# Reading a Helical Binder Against an IclR-Type HTH Domain

The target is an HTH iclR-type domain-containing protein from Actinomycetota, and the sequence shown may be one domain of a longer chain. Helix-turn-helix domains are best known as DNA-binding modules in transcription regulators.

Target sequence: MAGPRMTLPTQLVLRTLMTDPTREYYGLEICAEAGLPSGTIHPILARLERVGWLRSRWEEVDPVREGRPRRRYYSIDPASVAPVRAALHRADRSATALAHLRPRLAGER

The binder is a 73-residue helical miniprotein, and this is where it begins.

Starting binder sequence: MTKKELLKEILSIIENSDEFKRLKKVNPEAEKNYKKDKKALKKLSYEELENAKDQIPDIMEYLYKYVEEKEKQ

Structure prediction before any mutation:
């Protein structure tokens, strides 16, 4: 049906995952690559999973043995790669049409 | 809703925003540049206009920060 709202943070998350749509990414990796804080990222990931564009799983490890918390891994649902790509293309055209409402700040490139 | 109606809604949101009104005061090219954006918006499909509307809150947040900085200069 209708896809999720393509807010700018949502686009950043999806572009990160589309770098290689066949691999799994853990949450902190997505935060780092998208340049967004965890509190922003996790609601987006939940929403994208709810609409069926992402899948997730918990790492199957003992945190004591690994010396760290379990990671949650996310991946693009294989059947959704084409709809995701299409949504990002539409978002690109939309962003281009609004380009002059985002004038460059010092230090932005 | 028709494409024409959606376009009018988008333009109204932008034009009535405090952020855009303040942008016009700090940037002499703002009106001219907005005319270019309006022309580009008219070429979009209905779905692309829906995406544009979805981006407006983030764009307004960006404009708020931009005009805050420019008004200090």
């Amino acid at each position: 049906m209708a896809g999720p709202r393509m807010t700018l943070p949502t686009q950043l998350v999806l572009r990160t995952l589309m770098t290689d749509p066949t691999r799994e990414y853990y949450g902190l990796e997505i935060c780092a690559e998208a340049g967004l804080p965890s509190g922003t990222i996790h609601p987006i990931l939940a929403r994208l999973e709810r609409v069926g564009w992402l899948r997730s799983r918990w790492e199957e490890v003992d945190p004591v043995r690994e010396g760290r918390p379990r990671r949650r891994y996310y991946s693009i649902d294989p059947a959704s790669v084409a709809p995701v790509r299409a949504a990002l293309h539409r978002a690109d055209r939309s962003a281009t049409a609004l380009a002059h409402l985002r004038p460059r700040l010092a230090g932005e490139r | 809703m028709t494409k024409k109606e959606l376009l009018k809604e988008i333009l109204s949101i932008i034009e009535n925003s405090d952020e855009f009104k303040r942008l016009k005061k700090v940037n002499p090219e703002a009106e001219k540049n907005y005319k270019k954006d309006k022309k580009a918006l008219k070429k979009l499909s209905y779905e692309e206009l829906e995406n544009a509307k979805d981006q407006i809150p983030d764009i307004m947040e960006y404009l708020y920060k931009y005009v805050e900085e420019k008004e200090k200069q």

The site is mostly one helical stretch of the target, from Arg90 to Leu101, plus the loop that follows it and a piece near the N-terminus. It mixes two characters. Ala97, Leu98 and Leu101 form a greasy strip, while Arg5, Arg90, Arg93 and Arg102 supply positive charge around it.

The starting binder answers both. Its Ile14, Phe20, Leu41 and Ile59 pack on the greasy strip. Its Glu47, Glu48 and Asp54 form salt bridges with the target's Arg90, Arg93 and Arg5. Tyr62 and Tyr66, near the end of binder helix 4, cover the 102–105 loop.

Everything below, structures and outcomes alike, comes from a structure prediction model rather than from measurement, and real binding may differ. Each mutant is compared with the parent, meaning the best design so far.

## L44D and Y66F

Hypothetically, would L44D, in the loop before helix 4, together with Y66F, near the end of that helix, make this binder worse at binding the target or better? Much worse, by prediction, so the parent stays.

In the parent, Leu44 packs on the target's Arg93 and Ala97, and Tyr66 packs on Pro103, Arg104 and Leu105. The mutant isn't placed confidently on the target, so its new contacts can't be read. Asp is charged and poorly suited to packing on Ala97, which may be part of the problem, but the two mutations can't be separated here.

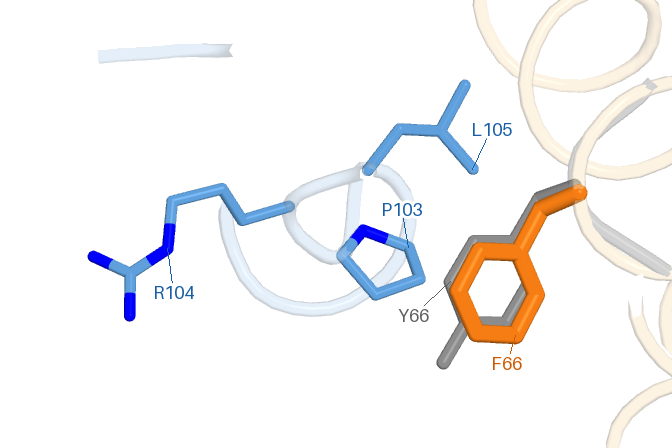
Close-up of Y66F laid onto the earlier design's pose, with the old side chain gray, the new one orange, and the target's Pro103, Arg104 and Leu105 blue. Throughout, dashed lines are the polar contacts of just the one model drawn; the text counts only contacts that most of the models share.

## E47L and A52L

If you tried E47L and A52L in the binder, both on helix 4, what outcome for binding would you anticipate? A steep decline is predicted, and the parent is kept.

Glu47 packs on the target's Arg90 and forms a salt bridge with it. Ala52 sits close to Ser94 and Leu98 with only slight contact. Leu has no charge, so E47L must give up the salt bridge, a likely cost beside an arginine. A52L also puts more bulk in a close spot, and the prediction doesn't say which change matters more. Again, the mutant has no reliable placement.

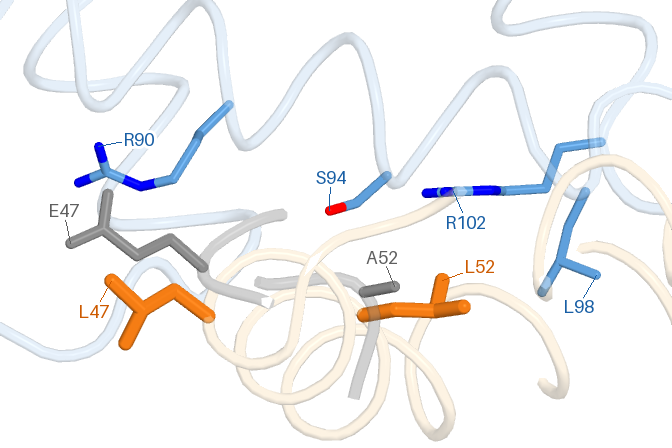
Close-up of A52L and E47L, with the target's Arg90, Ser94, Leu98 and Arg102.

## I59A

Does the I59A variant, changed in the middle of helix 4, still hold onto the target as well as before? No, it is expected to hold on less well, and the parent carries on unchanged.

Ile59 packs on the target's Leu98, Leu101 and Arg102. Ala59 still reaches Leu101 and Arg102 but loses Leu98. Other contacts go too: Phe20 no longer packs on Leu101, Asp58 no longer packs on Leu8, and Tyr62 loses a hydrogen bond to the backbone of Pro103. Ala is much smaller than Ile, which probably accounts for the lost packing on Leu98.

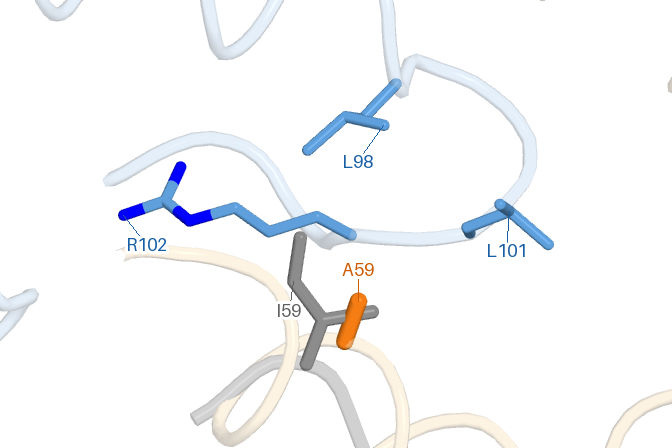
Close-up of I59A, with the target's Leu98, Leu101 and Arg102.

## F20M and A40W

Would F20M, on helix 2, combined with A40W, on helix 3, be a step backward for this binder? Yes, predicted binding worsens badly, and the parent remains in place.

Phe20 packs on the target's Leu101, and Ala40 packs on Ala97. Met is still hydrophobic, though it isn't aromatic. Trp is far larger than Ala, so crowding against Ala97 is a plausible cause. With no dependable pose for the mutant, and both changes made at once, that remains a guess.

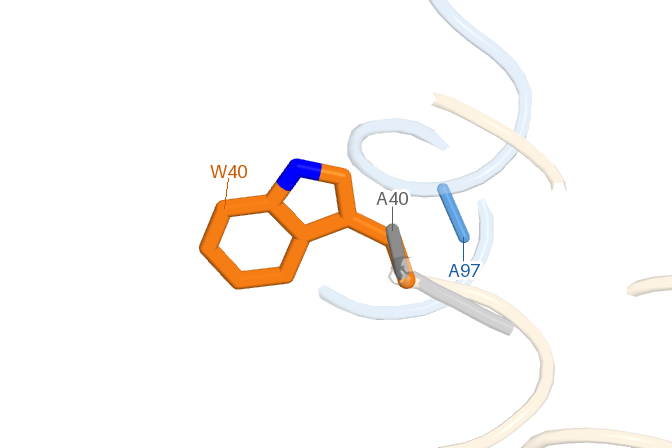
Close-up of A40W, with the target's Ala97.

## Q55N

Hypothetically, would Q55N, on helix 4, make this binder worse at binding the target or better? Neither, according to the prediction: it comes out about level, and the parent isn't replaced.

Gln55 makes a hydrogen bond to the backbone of the target's Ala91. Asn55 instead bonds to the backbone of Met6 and Leu8, and packs on Leu8. Elsewhere, Tyr62 loses its hydrogen bond to Glu108, and Leu63 no longer packs on Pro103. Both side chains are polar amides that differ in length, so a change of partners is reasonable, and the gains and losses may roughly cancel.

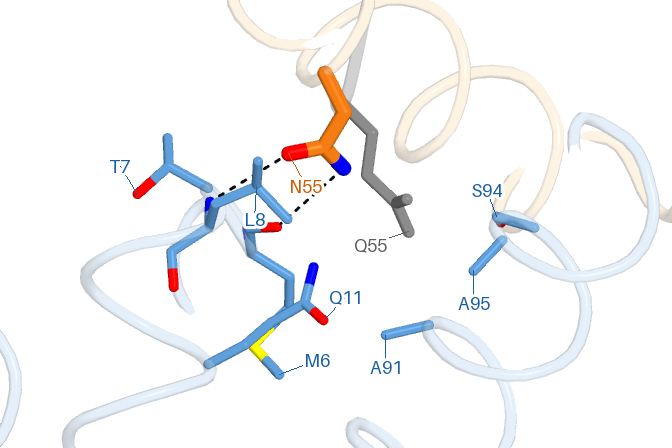
Close-up of Q55N, with the target's Met6, Thr7, Leu8, Gln11, Ala91, Ser94 and Ala95.

## K36P and D54E

If you tried K36P, on helix 3, and D54E, on helix 4, what outcome for binding would you anticipate? A decline is predicted, and the parent stays.

Lys36 packs on the target's His100, while Asp54 packs on Arg5 and forms a salt bridge with it. D54E keeps the negative charge. Proline, by contrast, tends to disrupt helices, so K36P is the more suspect of the two. That is only an inference, since the mutant's pose is too uncertain to show what happens at either position.

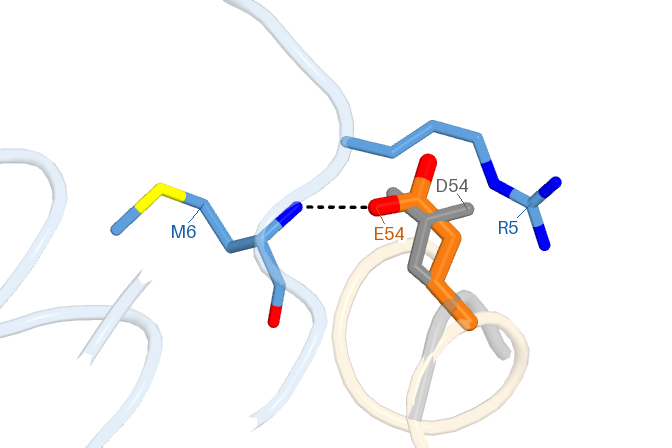
Close-up of D54E, with the target's Arg5 and Met6.

## L23G and A52F

Does the variant with L23G, on helix 2, and A52F, on helix 4, still hold onto the target as well as before? No, the model expects it to hold on far less well, and the parent is retained.

Neither residue does much in the parent: Leu23 just grazes the target's Pro103, and Ala52 lies lightly against Ser94 and Leu98. So lost contacts don't explain the size of the drop. Phe is much bulkier than Ala, and Gly makes helices more flexible. Either could contribute, but the mutant's unreliable placement leaves the question open.

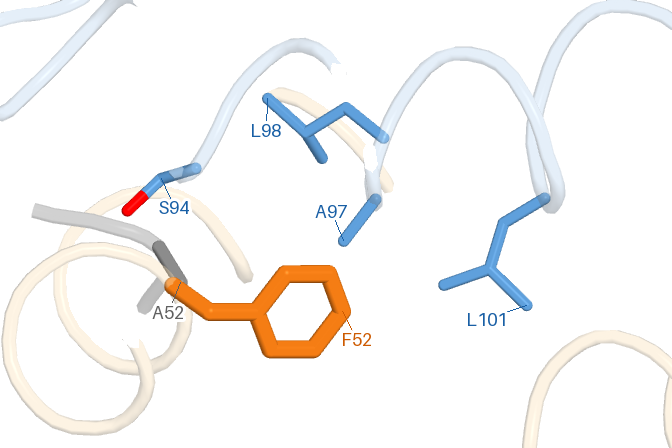
Close-up of A52F, with the target's Ser94, Ala97, Leu98 and Leu101.

## L41F and D58I

Would L41F, on helix 3, together with D58I, on helix 4, be a step backward for this binder? Yes, and a large one by prediction, so the parent is unchanged.

Leu41 packs on the target's Ala97 and Leu98. Asp58 packs on Leu8 and makes a hydrogen bond to its backbone. Ile cannot make that side-chain hydrogen bond, and Phe is larger than Leu in a spot that already packs. Either change could hurt, and no trustworthy pose exists to choose between them.

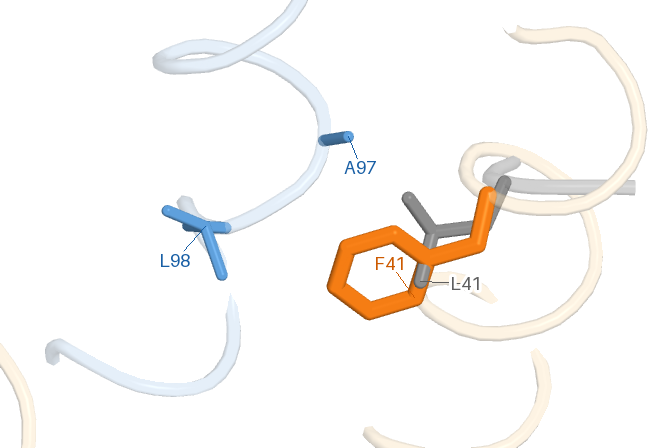
Close-up of L41F, with the target's Ala97 and Leu98.

## D54L and Q55K

Hypothetically, would D54L and Q55K, neighbors on helix 4, make this binder worse at binding the target or better? Worse, in the model's estimate, and the parent holds its place.

Asp54 has its salt bridge with the target's Arg5, and Gln55 has its hydrogen bond to the backbone of Ala91. Leu54 cannot form a salt bridge, and Lys55 adds positive charge to a site already rich in arginine. Both shifts run against the charge pattern, which probably matters, though the modelled pose isn't firm enough to confirm it.

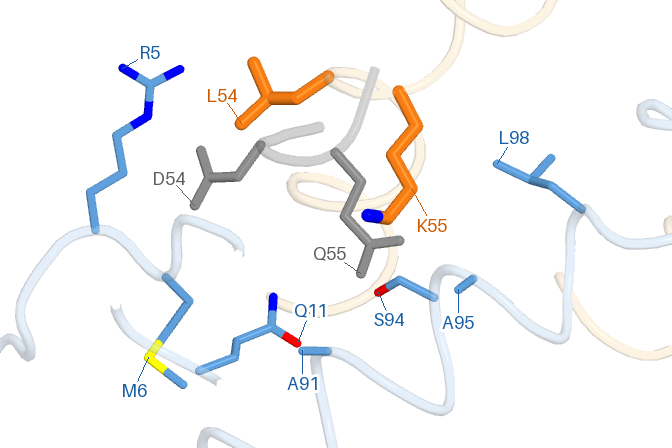
Close-up of Q55K and D54L, with the target's Arg5, Met6, Gln11, Ala91, Ser94, Ala95 and Leu98.

## D37T and D58Y

If you tried D37T, on helix 3, and D58Y, on helix 4, what outcome for binding would you anticipate? An improvement is predicted, and this mutant becomes the new parent.

Asp37 packs on the target's Ala97, Leu98 and His100, and hydrogen-bonds to His100 and to the backbone of His100 and Leu101. Thr37 simply packs on Leu98 and Leu101. Asp58 gives up its hydrogen bond to the backbone of Leu8, while Tyr58 still packs on Leu8.

Ala52 now packs on Leu98 and Gln55 on Ala95, but Asn33, Leu41 and Leu44 each lose a contact. On paper more is lost than gained, so the contacts don't explain the result. Tyr's larger aromatic surface beside Leu8 may help, but the two mutations share the credit.

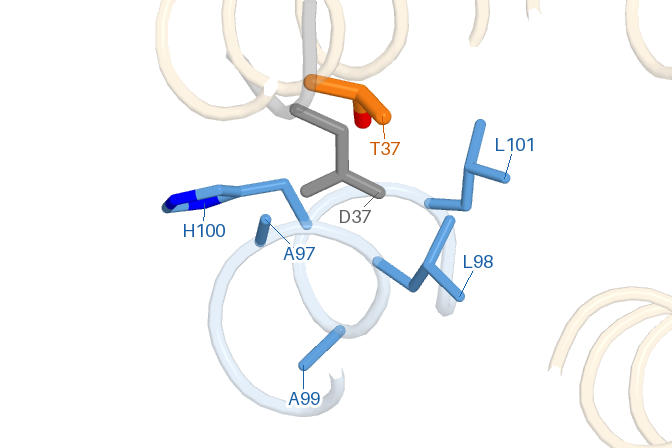
Close-up of D37T, with the target's Ala97, Leu98, Ala99, His100 and Leu101.

## Q55N and I59D

Does the variant with Q55N and I59D, both on helix 4, still hold onto the target as well as before? Yes, and even better by prediction, so it takes over as the parent.

Gln55 was bonding to the backbone of Ala91 and packing on Ala95. Asn55 bonds to the backbone of Met6 and Leu8 and packs on Thr7. Ile59 was packing on Leu101 and Arg102. Asp59 packs on Leu98 and forms a salt bridge with Arg102.

Leu44 also packs on Ala97 again, and Asn51 gains a hydrogen bond to the backbone of Met6 and packing on Ala91. A negative charge facing Arg102 is a sensible reason for the gain. Q55N alone looked neutral in an earlier parent, which hints at I59D without proving it.

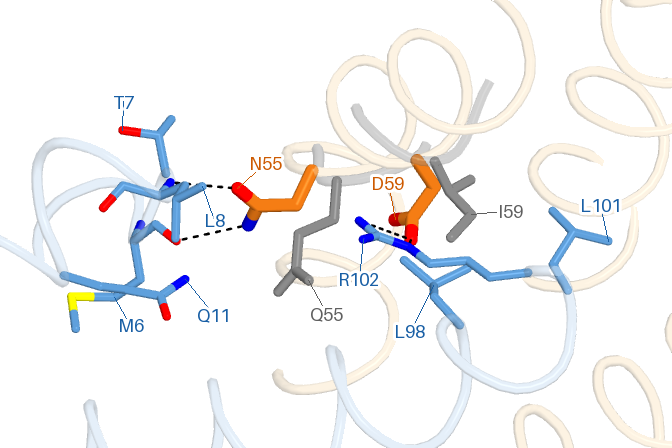
Close-up of Q55N and I59D, with the target's Met6, Thr7, Leu8, Gln11, Leu98, Leu101 and Arg102.

## I14E

Would I14E, on helix 1, be a step backward for this binder? Yes, binding is predicted to worsen, and the parent stays.

Ile14 packs on the target's Leu101. Glu14 has only marginal contact with Leu98 and Leu101. Tyr34 picks up Leu101 and Tyr58 picks up Thr7, but Leu44 loses Ala97, while Ile56 and Asp59 both lose Leu98. A charged side chain is a poor match for a leucine, which likely explains the weaker packing.

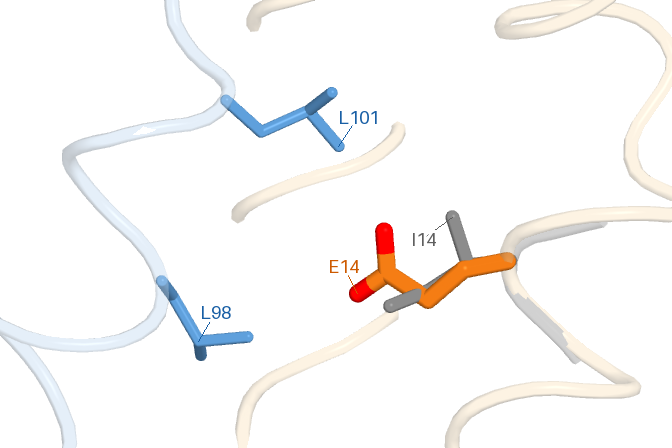
Close-up of I14E, with the target's Leu98 and Leu101.

## A52G and D59N

Hypothetically, would A52G and D59N, both on helix 4, make this binder worse at binding the target or better? Worse, the model suggests, so the parent is kept.

Ala52 packs on the target's Leu98, and Gly52 scarcely meets it. Asn59 still packs on Leu98 but, being uncharged, loses the salt bridge with Arg102. Thr37 and Leu41 gain packing on Leu98, and Leu44 trades Ala97 for Ser94. Glu48 loses its backbone hydrogen bond to Ser94, and Ile56 its packing on Leu98. The missing charge is a likely factor, though A52G may share the blame.

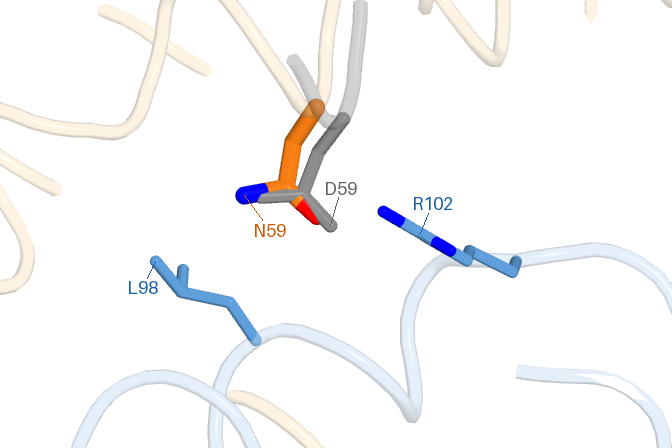
Close-up of D59N, with the target's Leu98 and Arg102.

## I56Q

If you tried I56Q in the binder, again on helix 4, what outcome for binding would you anticipate? A sharp decline is predicted, and the parent is unchanged.

Ile56 packs on the target's Leu98, whereas Gln56 keeps no lasting contact with the target. Asn33 and Tyr34 gain packing on Leu101, and Thr37 on Leu98, yet the outcome is still poor. Gln is polar and suits a leucine less well than Ile does. One lost contact seems small for so large a drop, so the contacts tell only part of the story.

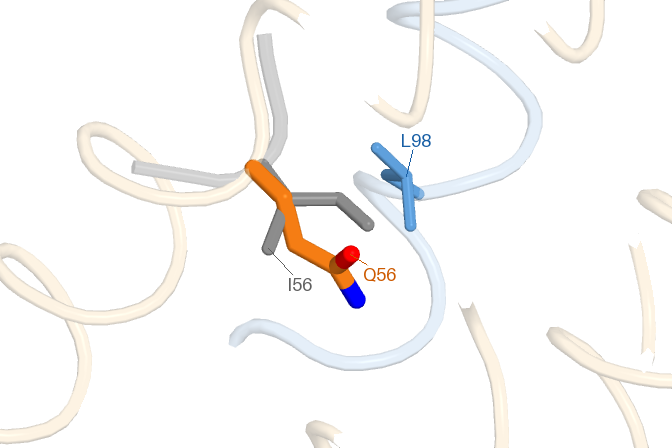
Close-up of I56Q, with the target's Leu98.

## N51Q and D59A

Does the variant with N51Q and D59A, both on helix 4, still hold onto the target as well as before? No, it is expected to do far worse, and the parent remains.

Gln51 keeps the hydrogen bond to the backbone of Met6 and the packing on Ala91 and Ser94, but loses the hydrogen bond to Ser94. Ala59 loses the salt bridge with Arg102 and most of its contact with Leu98. Lys43 gains a backbone hydrogen bond to Arg93, while Leu44, Asn55 and Ile56 each lose a contact. Removing the charge that faces Arg102 probably hurts, but N51Q can't be cleared.

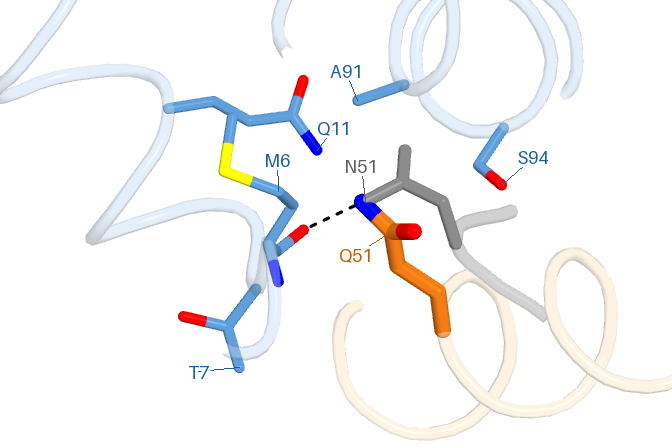
Close-up of N51Q, with the target's Met6, Thr7, Gln11, Ala91 and Ser94.

## N51I

Would N51I, on helix 4, be a step backward for this binder? No, a step forward by prediction, and the mutant becomes the parent.

Asn51 hydrogen-bonds to Ser94 and to the backbone of Met6, and packs on Ala91 and Ser94. Ile51 gives up both hydrogen bonds and packs on Met6, Arg90, Ala91 and Ser94. Thr37 gains Leu98 and Leu63 gains Pro103, while Ile56 loses Leu98. Ile's hydrophobic surface probably suits Met6 and Ala91 well enough to outweigh the lost hydrogen bonds. As the only mutation here, N51I accounts for the whole predicted gain.

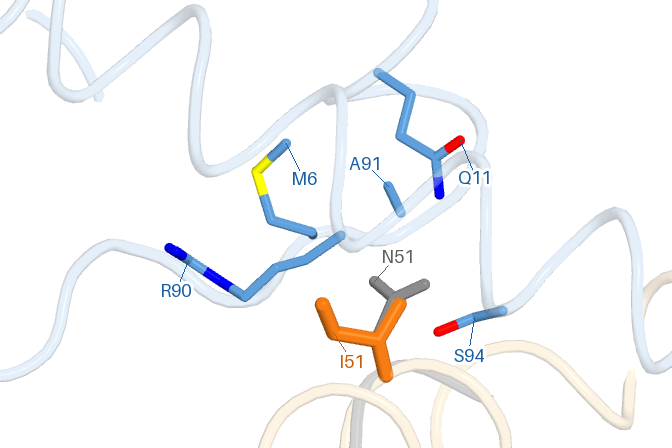
Close-up of N51I, with the target's Met6, Gln11, Arg90, Ala91 and Ser94.

## The finished design

The last parent is the best design overall. It carries D37T, N51I, Q55N, D58Y and I59D, and is predicted to bind far better than the starting binder.

Final binder sequence: MTKKELLKEILSIIENSDEFKRLKKVNPEAEKNYKKTKKALKKLSYEELEIAKDNIPYDMEYLYKYVEEKEKQ

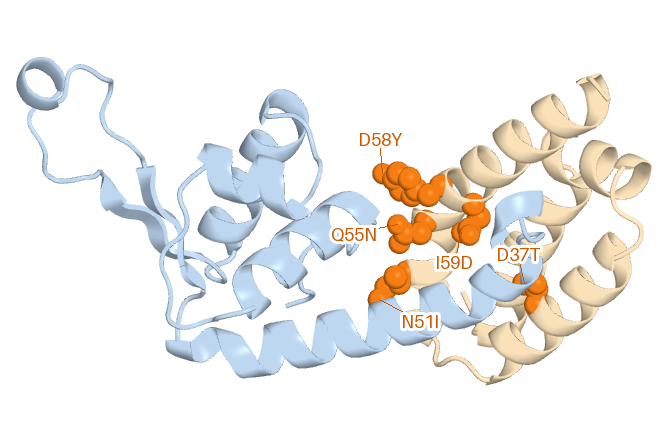
The whole final complex, with the target pale blue, the binder pale orange, and the side chains that differ from the start shown as orange spheres.

## What this target wants from a binder

The predictions favor a binder whose helix 4 carries most of the interface, with helices 1 to 3 closing over the target's Leu98 and Leu101.

Position 14 favors a hydrophobic side chain against Leu101, since Glu alone does worse there. Position 56 favors Ile over Gln, even though Ile56 no longer packs on Leu98 in the final model. Position 51 favors Ile, which spreads over Met6, Arg90, Ala91 and Ser94.

Negative charge belongs opposite the arginines. Glu47 pairs with Arg90, Glu48 with Arg93, Asp54 with Arg5 and Asp59 with Arg102. Position 59 has the most evidence: Ala does worse than Ile there, and the mutants that replace Asp with Asn or Ala also decline, although each of those carries a second mutation. Losing the charge at 47 or 54 likewise coincides with a decline, again in paired mutants, and Glu48 is never varied.

Some preferences are softer. Tyr58 beside Leu8 and Pro9, and Thr37 near Leu98 and Leu101, arrive together in a better design, so their separate worth is unknown. Asn55 looks neutral alone and acceptable in combination. Tyr62 and Tyr66 cover the Pro103 loop, but Tyr62 is untested and Tyr66 is changed only alongside Leu44.

As for what to avoid, the predictions speak against a charged residue at position 14. They also give reason for caution about Leu, Phe or Gly at 52, Trp at 40, Phe at 41, Asp at 44 and Pro at 36, all of which appear only in paired mutants that do worse.